Student: The target is a histidine kinase dimerization/phospho-acceptor domain-containing protein from Gammaproteobacteria, possibly just one domain of it: KLNPNTTRELTPLVSNLNRLVRSERERYDKYPTTLTDLTHSLKTPLAVMQSTLRSLRGENISVDEAEPVMLEQISRISQQIGYYLHRASMRSG

The starting binder is an antibody Fv, numbered sequentially along each chain: VH: EVQLVQSGGDLVQPGGSLRLSCAVSGFTISDYYMTWVRQAPGRGLEWVSLIRKDGTTFYADSVKGRFTISRDNSKNTLYLQMNSLRVEDTAVYYCARAKLTEMASNALDYWGQGTLVTVSS VL: DIQMTQSPSALSASVGDRVTITCQASQDLVFTVNWYQQKPGKAPKLLIYDADKLQTGVPSRFSGGGSGTDFTFTISSLQPEDIATYYCHQGEYLPWTFGQGTKVELK

Computed backbone of the complex, before any changes:
Amino acid sequence: KLNPNTTRELTPLVSNLNRLVRSERERYDKYPTTLTDLTHSLKTPLAVMQSTLRSLRGENISVDEAEPVMLEQISRISQQIGYYLHRASMRSG
Amino acid sequence: EVQLVQSGGDLVQPGGSLRLSCAVSGFTISDYYMTWVRQAPGRGLEWVSLIRKDGTTFYADSVKGRFTISRDNSKNTLYLQMNSLRVEDTAVYYCARAKLTEMASNALDYWGQGTLVTVSS
Amino acid sequence: DIQMTQSPSALSASVGDRVTITCQASQDLVFTVNWYQQKPGKAPKLLIYDADKLQTGVPSRFSGGGSGTDFTFTISSLQPEDIATYYCHQGEYLPWTFGQGTKVELK
């Protein structure tokens, strides 16, 4: 049987759902610079890797020269990801 | 101070031979890619040949089989041996040092003064 | 082979003018285009490497930009000593190739 007070009982749930949605928006809004910085930081090492592979295909450089460049860029990407994950961790704590 | 000093240019007949020299100072020649670039009178720049640090050599199709790039590390000198010369090989020849950039490509950061090779009857 | 096409072939400008030269590559080079200055009777001199990086000792009025297939070279305020022919260059694929050159003259 539907109780007239059932609608009143749903009000706190709706309020809590709205609060949760608002909280997720605030977290996203607080990190837009971090995401932009990470995006820009990754573009450069990826461009270096692309150019290195093309230079290798073009016979400009040898495999012995290309490999250390590729490994260095992989290390840079790993460090940049780790740095921005640490920044995100510090803000949530 | 980085310097590339060239010599060996001359007037030669078609079918003749000539050796160009490029003496370098201010760096060790075997630590860099070294290259020859030529420029016909009134024309643009054309890459001729490359020697990598490991000694591997490469040539433009127009000179393959006729030209040989080499270096003498004890004299810190780059050479271009030109055989079976043709009229179309007439140009100022430049030696240059290649800098491998962060993008794993080459930019020619120091050039010799150029030497004229004229091939004519 | 990668064709490098410069525009214009020649231009005239006054001291203080902004000068822009373009270079189009026949395939994607990401950023690997270099620019050289050559004065009459002299060897070329490297000005810009990897599209936008200024070589040591080169005045800041020189700059470069672009990516992929379309690249630009700019002199922000032309000086009398900038009268020269300018070449773009790709050093990524053998055979290395140059643009045909752009002659810059005083008006």
């Amino acid at each position: 049987k539907l109780n007239p007070n059932t609608t009143r009982e749903l009000t706190p749930l709706v309020s809590n759902l709205n609060r949760l949605v608002r909280s997720e928006r605030e977290r996203y809004d607080k990190y837009p610079t971090t995401l932009t910085d990470l995006t820009h930081s990754l573009k450069t090492p990826l461009a270096v890797m692309q150019s290195t592979l093309r230079s290798l295909r073009g016979e400009n450089i040898s495999v012995d020269e290309a490999e250390p460049v590729m490994l260095e860029q992989i290390s840079r990407i790993s460090q940049q990801i780790g740095y921005y994950l640490h920044r995100a961790s510090m803000r949530s704590g | 101070e980085v310097q590339l000093v060239q010599s060996g240019g001359d007037l030669v007949q078609p079918g003749g031979s000539l050796r160009l020299s490029c003496a370098v100072s201010g760096f060790t020649i075997s630590d860099y890619y070294m290259t020859w670039v030529r420029q016909a009178p009134g024309r643009g720049l054309e890459w001729v040949s490359l020697i990598r640090k490991d000694g591997t050599t490469f040539y433009a199709d127009s000179v393959k089989g006729r030209f040989t790039i080499s270096r003498d590390n004890s004299k810190n000198t780059l050479y271009l041996q030109m055989n079976s010369l043709r009229v179309e090989d007439t140009a100022v020849y430049y030696c240059a040092r290649a800098k491998l950039t962060e993008m794993a490509s080459n930019a020619l950061d120091y050039w010799g003064q150029g030497t004229l090779v004229t091939v004519s009857s | 082979d990668i064709q490098m096409t410069q525009s214009p072939s020649a231009l005239s400008a006054s001291v203080g003018d902004r000068v822009t030269i373009t270079c189009q590559a026949s395939q994607d080079l990401v950023f690997t285009v270099n620019w050289y200055q050559q004065k009459p009777g002299k060897a070329p001199k490297l000005l810009i490497y990897d599209a936008d990086k200024l070589q040591t000792g080169v005045p800041s009025r020189f700059s470069g930009g672009g990516s992929g297939t379309d690249f630009t070279f700019t002199i922000s305020s032309l000086q009398p000593e900038d009268i020269a022919t300018y070449y773009c260059h790709q050093g990524e694929y053998l055979p290395w190739t140059f643009g045909q050159g752009t002659k810059v003259e005083l008006k």

Where do they meet?

Tutor: On the target's helical stretch from T44 to G58, the loop from E59 to S62, and helical E65. Heavy CDR-H3 and light CDR-L1 lie against the helix, while heavy Y33, R52 and N106 and light CDR-L3 gather around the loop. All structures and binding effects here are computed, not measured. Each mutant is built on and compared with the best design so far, the reference.

Student: Evaluate heavy M103Y: better binder, worse binder, or equivalent?

Tutor: A better binder, by prediction, so it becomes the reference. The CDR-H3 methionine rests on target A47, V48 and S51, with a backbone hydrogen bond to S51. Tyrosine covers the same residues without that bond, and neighbouring heavy E102 now reaches V48. A broad, rigid ring plausibly suits this patch of small side chains.

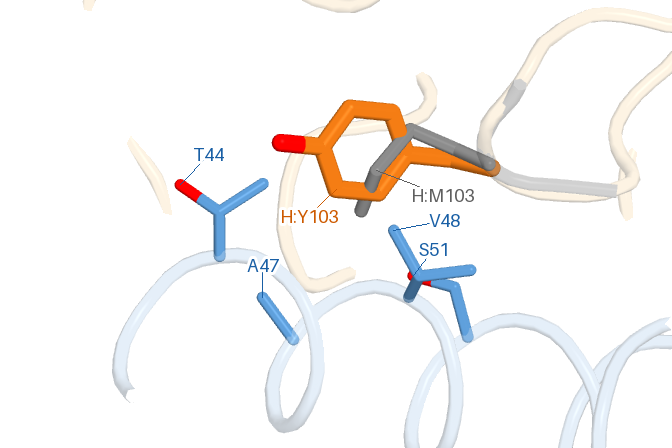
Heavy M103Y beside target T44, A47, V48 and S51, with the old side chain gray, the new one orange and target residues blue. The close-ups each come from a single predicted structure, whose polar contacts are dashed; some don't hold up in repeat predictions, and the text doesn't count them.

Student: What does heavy Y33S mean for binding?

Tutor: Greatly reduced binding is predicted. This CDR-H1 tyrosine hydrogen-bonds to the backbone of target N60 and to E65, and also leans on E65. With serine, the complex cannot be placed reliably. Serine keeps a hydroxyl, but probably lacks the reach to use it there.

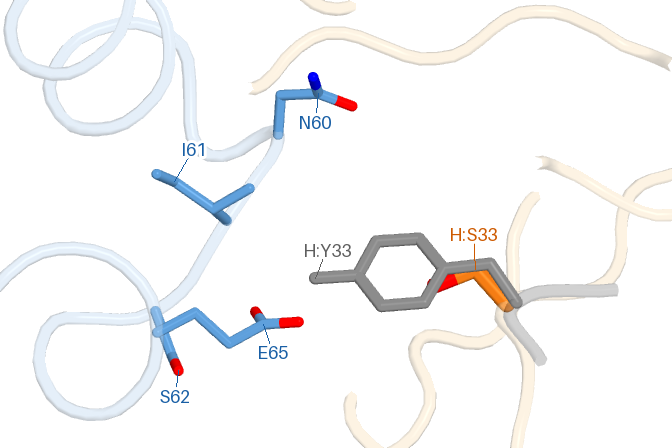
Heavy Y33S with target N60, I61, S62 and E65.

Student: Suppose I say light L94Q impairs recognition of the target. True?

Tutor: True, and the predicted impairment is severe. The CDR-L3 leucine lies against target E59 and N60. Glutamine keeps the backbone-to-backbone bond with G58, but trades that packing for a hydrogen bond to E59's backbone. Heavy R52 also loses a bond to N60's backbone, and heavy E102 leaves V48. The new polar contact seems a poor substitute for nonpolar cover.

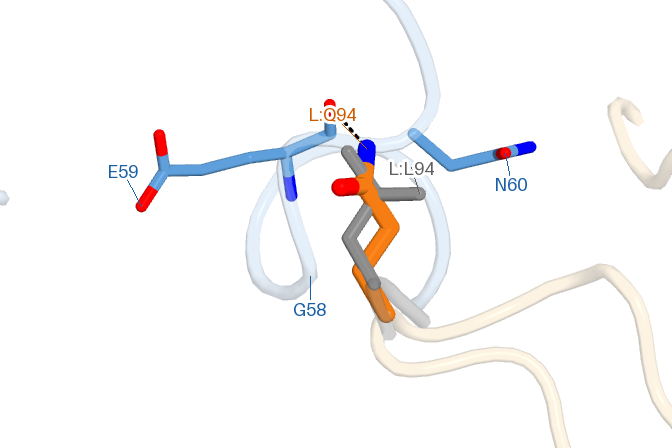
Light L94Q with target G58, E59 and N60.

Student: Would you expect light L29Q to destabilise the complex?

Tutor: Yes, it is likely destabilised. The CDR-L1 leucine only grazes target R54, and glutamine merely brushes R54 and R57. The larger changes are indirect. Light D28 loses its packing and salt bridge with R54, and heavy R52 its bond to N60, although light F31 gains contact with R54 and heavy Y103 a backbone bond to S51. Leucine may help hold CDR-L1 in shape.

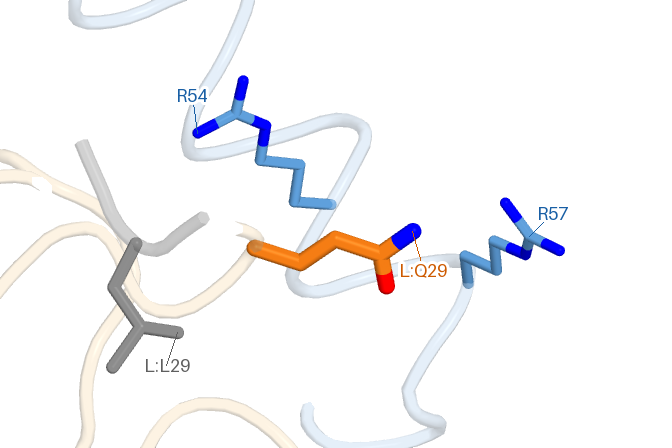
Light L29Q with target R54 and R57.

Student: Is heavy Y103L a better, worse or equivalent binder?

Tutor: A far worse one, as modelled. Tyrosine spreads over target A47, V48 and S51, whereas leucine yields no dependable binding arrangement. Since methionine also packs there, being nonpolar seems insufficient. The shorter, branched leucine may fail to span the patch.

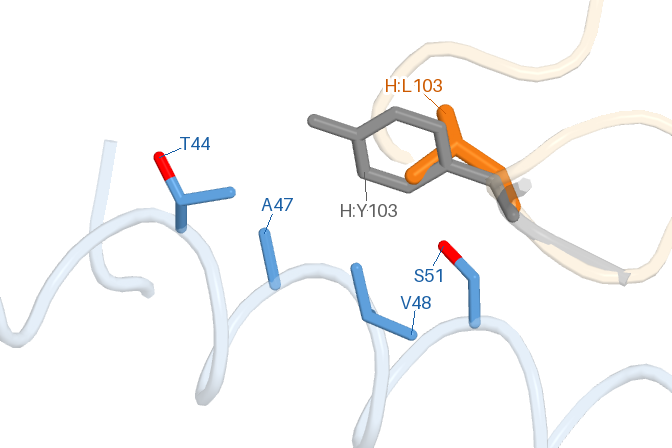
Heavy Y103L with target T44, A47, V48 and S51.

Student: Summarise the binding consequence of heavy Y33W.

Tutor: Sharply reduced binding is expected. Tyrosine's links to target N60 and E65 give way to an uncertain interface. Tryptophan is aromatic, but bulkier and without the hydroxyl. Together with serine, it suggests this position needs both ring and hydroxyl.

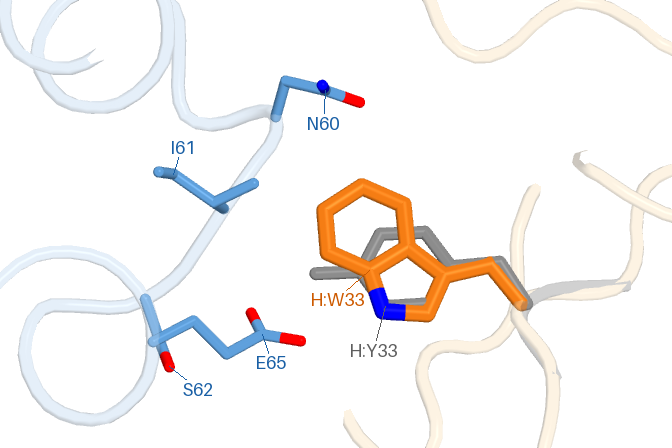
Heavy Y33W laid onto the reference pose, with target N60, I61, S62 and E65.

Student: Light L94E would impair recognition. True?

Tutor: True, recognition is predicted to suffer badly. Leucine packs against target E59 and N60, while glutamate leaves the docking unresolved. Repulsion from E59 could contribute, but neutral glutamine also fares poorly, so losing the nonpolar side chain is the likelier shared cause.

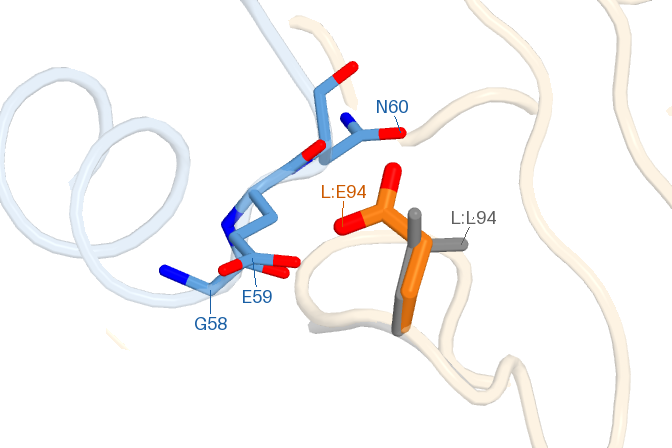
Light L94E laid onto the reference pose, with target G58, E59 and N60.

Student: Should heavy L100K destabilise the complex?

Tutor: Yes, strongly, according to the prediction. This CDR-H3 leucine meets target I61 in a hydrophobic contact, and no trustworthy pose emerges with lysine. A charged group is probably costly to bury against isoleucine.

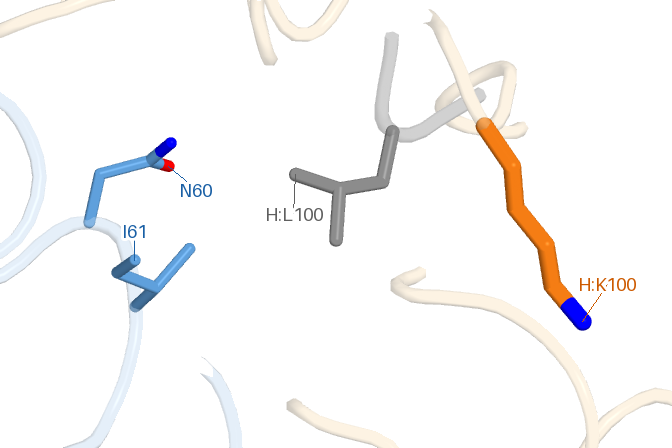
Heavy L100K laid onto the reference pose, with target N60 and I61.

Student: How does light L29V rate: better, worse or equivalent?

Tutor: Far worse in predicted binding. Leucine hardly reaches target R54, yet valine leaves the whole binding mode in doubt. The contacts don't explain that. As with glutamine, a structural role in CDR-L1 is possible, perhaps one needing leucine's particular shape.

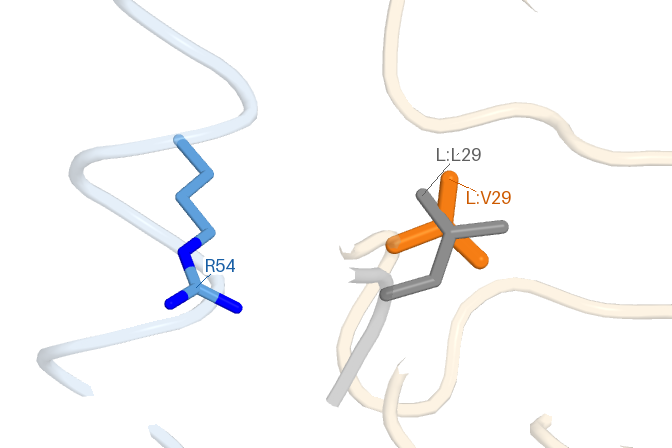
Light L29V laid onto the reference pose, with target R54.

Student: And the consequence of light W96Q for binding?

Tutor: A large predicted reduction. The CDR-L3 tryptophan both hydrogen-bonds to target N60 and packs against it. With glutamine there is no convincing fit. An amide can donate a hydrogen bond too, so the indole's bulk and rigidity probably matter.

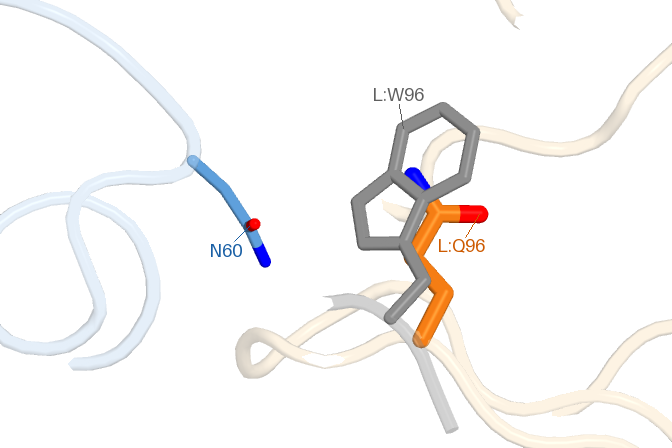
Light W96Q with target N60.

Student: Is it true that heavy L100E impairs recognition?

Tutor: It is, with a heavy loss predicted. Leucine's contact with target I61 has no reliable counterpart in this mutant, whose placement is uncertain. Both charges now fare badly here, which points to a need for nonpolar surface.

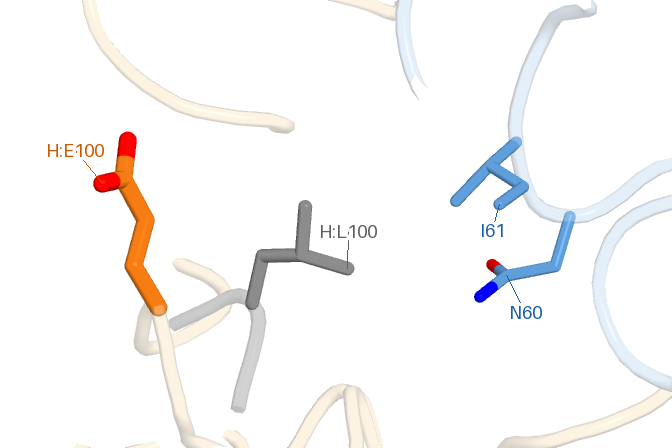
Heavy L100E laid onto the reference pose, with target N60 and I61.

Student: Would light V30W make the complex less stable?

Tutor: Yes, it is likely much less stable. The CDR-L1 valine sits against target Q50 on the helix, and the tryptophan mutant finds no well-defined position. There may be too little room for so large a ring.

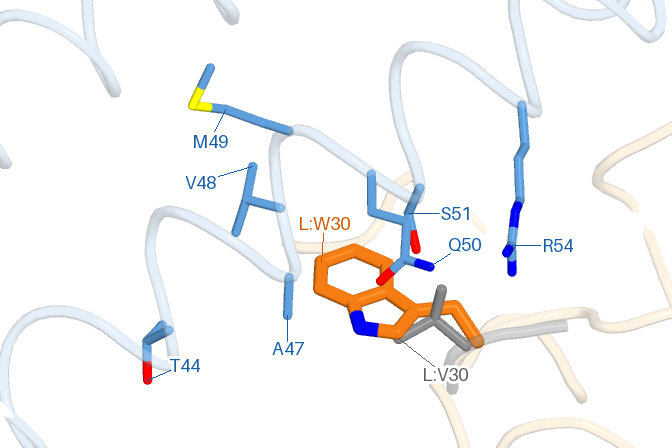
Light V30W laid onto the reference pose, with target T44, A47, V48, M49, Q50, S51 and R54.

Student: Evaluate light E92R: better, worse or equivalent?

Tutor: A worse binder is predicted. The CDR-L3 glutamate packs against target R54 and S55. Arginine keeps those contacts and adds packing and a hydrogen bond with S51, but brings positive charge close to R54. Heavy K53 gains contact with E65 and heavy Y103 a backbone bond to S51. Meanwhile, heavy R52 and L100 slip off I61, and R52 loses its bond to N60. Repulsion and a looser hold on the target's loop may outweigh the gains.

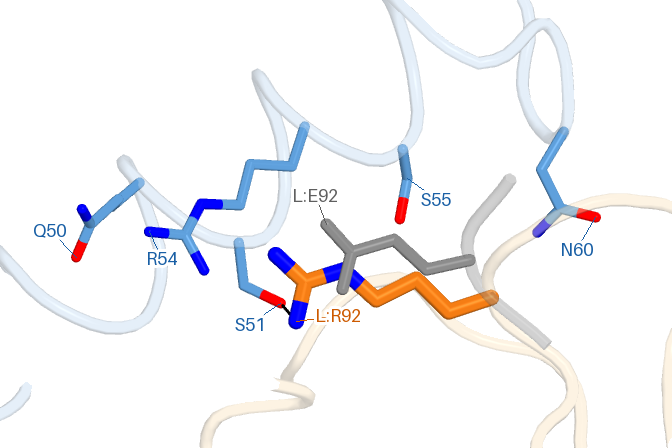
Light E92R with target Q50, S51, R54, S55 and N60.

Student: What effect does light E92D have on binding?

Tutor: Computed binding falls steeply. Glutamate lies along target R54 and S55, but aspartate gives no credible docked structure despite its identical charge. Being one methylene shorter, it offers less nonpolar stem, so packing may count for more here than negative charge.

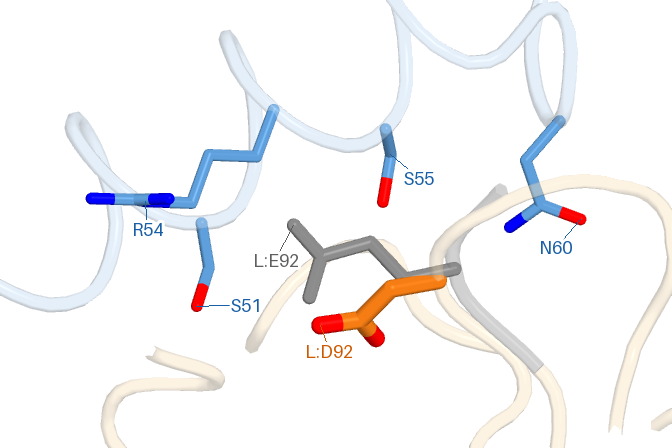
Light E92D laid onto the reference pose, with target S51, R54, S55 and N60.

Student: Heavy L100I would impair recognition. True or false?

Tutor: True, recognition is predicted to weaken, though less than with the charged swaps. Leucine packs against target I61, whereas isoleucine only skims I61 and E65. Heavy R52 and A104 also lose hydrogen bonds with N60. Branching nearer the backbone seems to spoil the fit, so shape matters alongside hydrophobicity.

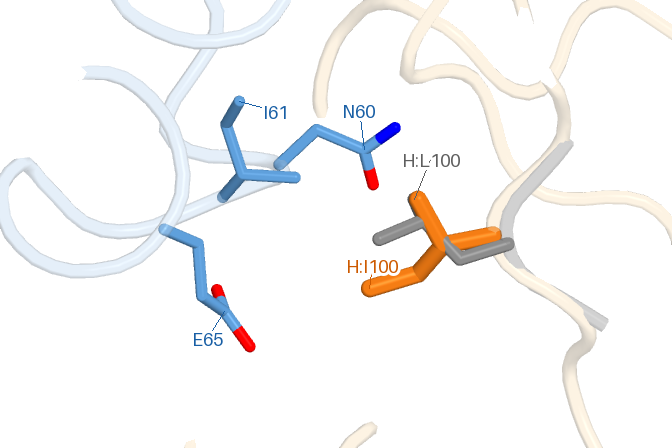
Heavy L100I with target N60, I61 and E65.

Student: Would you expect light E92L to destabilise the complex?

Tutor: No, it is likely stabilised, and this mutant becomes the reference. Leucine keeps glutamate's packing on target R54 and S55 and extends it to S51. Heavy Y103 gains a backbone bond to S51, and light V30 also reaches S51. Light D28 gives up its backbone bond to R54 but hydrogen-bonds to Q50. Leucine presumably supplies the nonpolar surface that aspartate lacks, without arginine's repulsion.

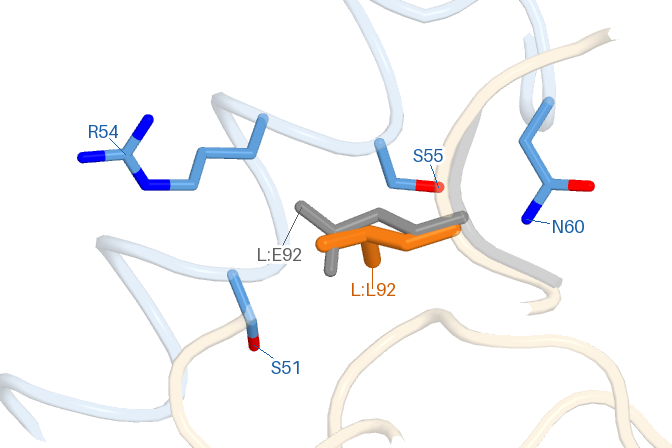
Light E92L with target S51, R54, S55 and N60.

Student: Which design is best overall?

Tutor: The one carrying heavy M103Y and light E92L. It is predicted to bind far better than the start, with a confidently modelled interface. Its sequence is: VH: EVQLVQSGGDLVQPGGSLRLSCAVSGFTISDYYMTWVRQAPGRGLEWVSLIRKDGTTFYADSVKGRFTISRDNSKNTLYLQMNSLRVEDTAVYYCARAKLTEYASNALDYWGQGTLVTVSS VL: DIQMTQSPSALSASVGDRVTITCQASQDLVFTVNWYQQKPGKAPKLLIYDADKLQTGVPSRFSGGGSGTDFTFTISSLQPEDIATYYCHQGLYLPWTFGQGTKVELK

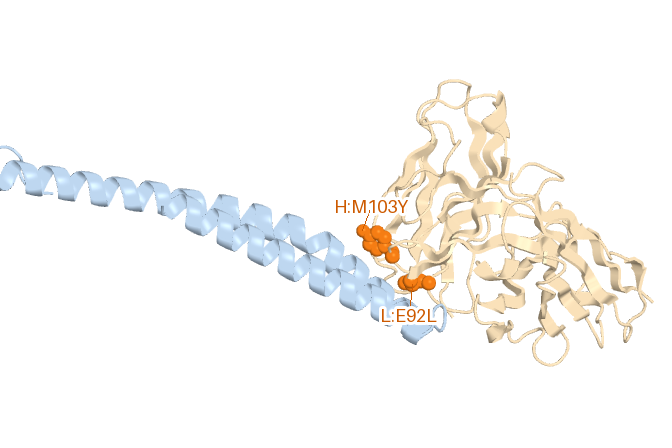
The whole final complex, with the target pale blue, the binder pale orange and side chains that differ from the start as orange spheres.

Student: So what does this target want from a binder?

Tutor: On the helix, the predictions favor a broad aromatic at heavy 103 over target A47, V48 and S51, and a nonpolar leucine at light 92 against S51, R54 and S55. Light 30 suits a compact valine, and light D28 supplies a salt bridge to R54, possibly supported by light L29.

Around the loop, they favor keeping target N60 surrounded by hydrogen bonds from heavy Y33, R52, A104 and N106 and light G91 and W96. Tyrosine at heavy 33 also reaches E65, and tryptophan at light 96 offers a large, rigid donor. Leucine is preferred at heavy 100 against I61, and at light 94 against E59 and N60.

They disfavor polar or charged replacements for those leucines, positive charge at light 92 beside R54, a bulky ring at light 30, and shortening the side chain at heavy 33 or 103. Even conservative swaps, such as heavy L100I, light L29V and light E92D, are predicted to cost binding, so shape deserves as much care as chemistry.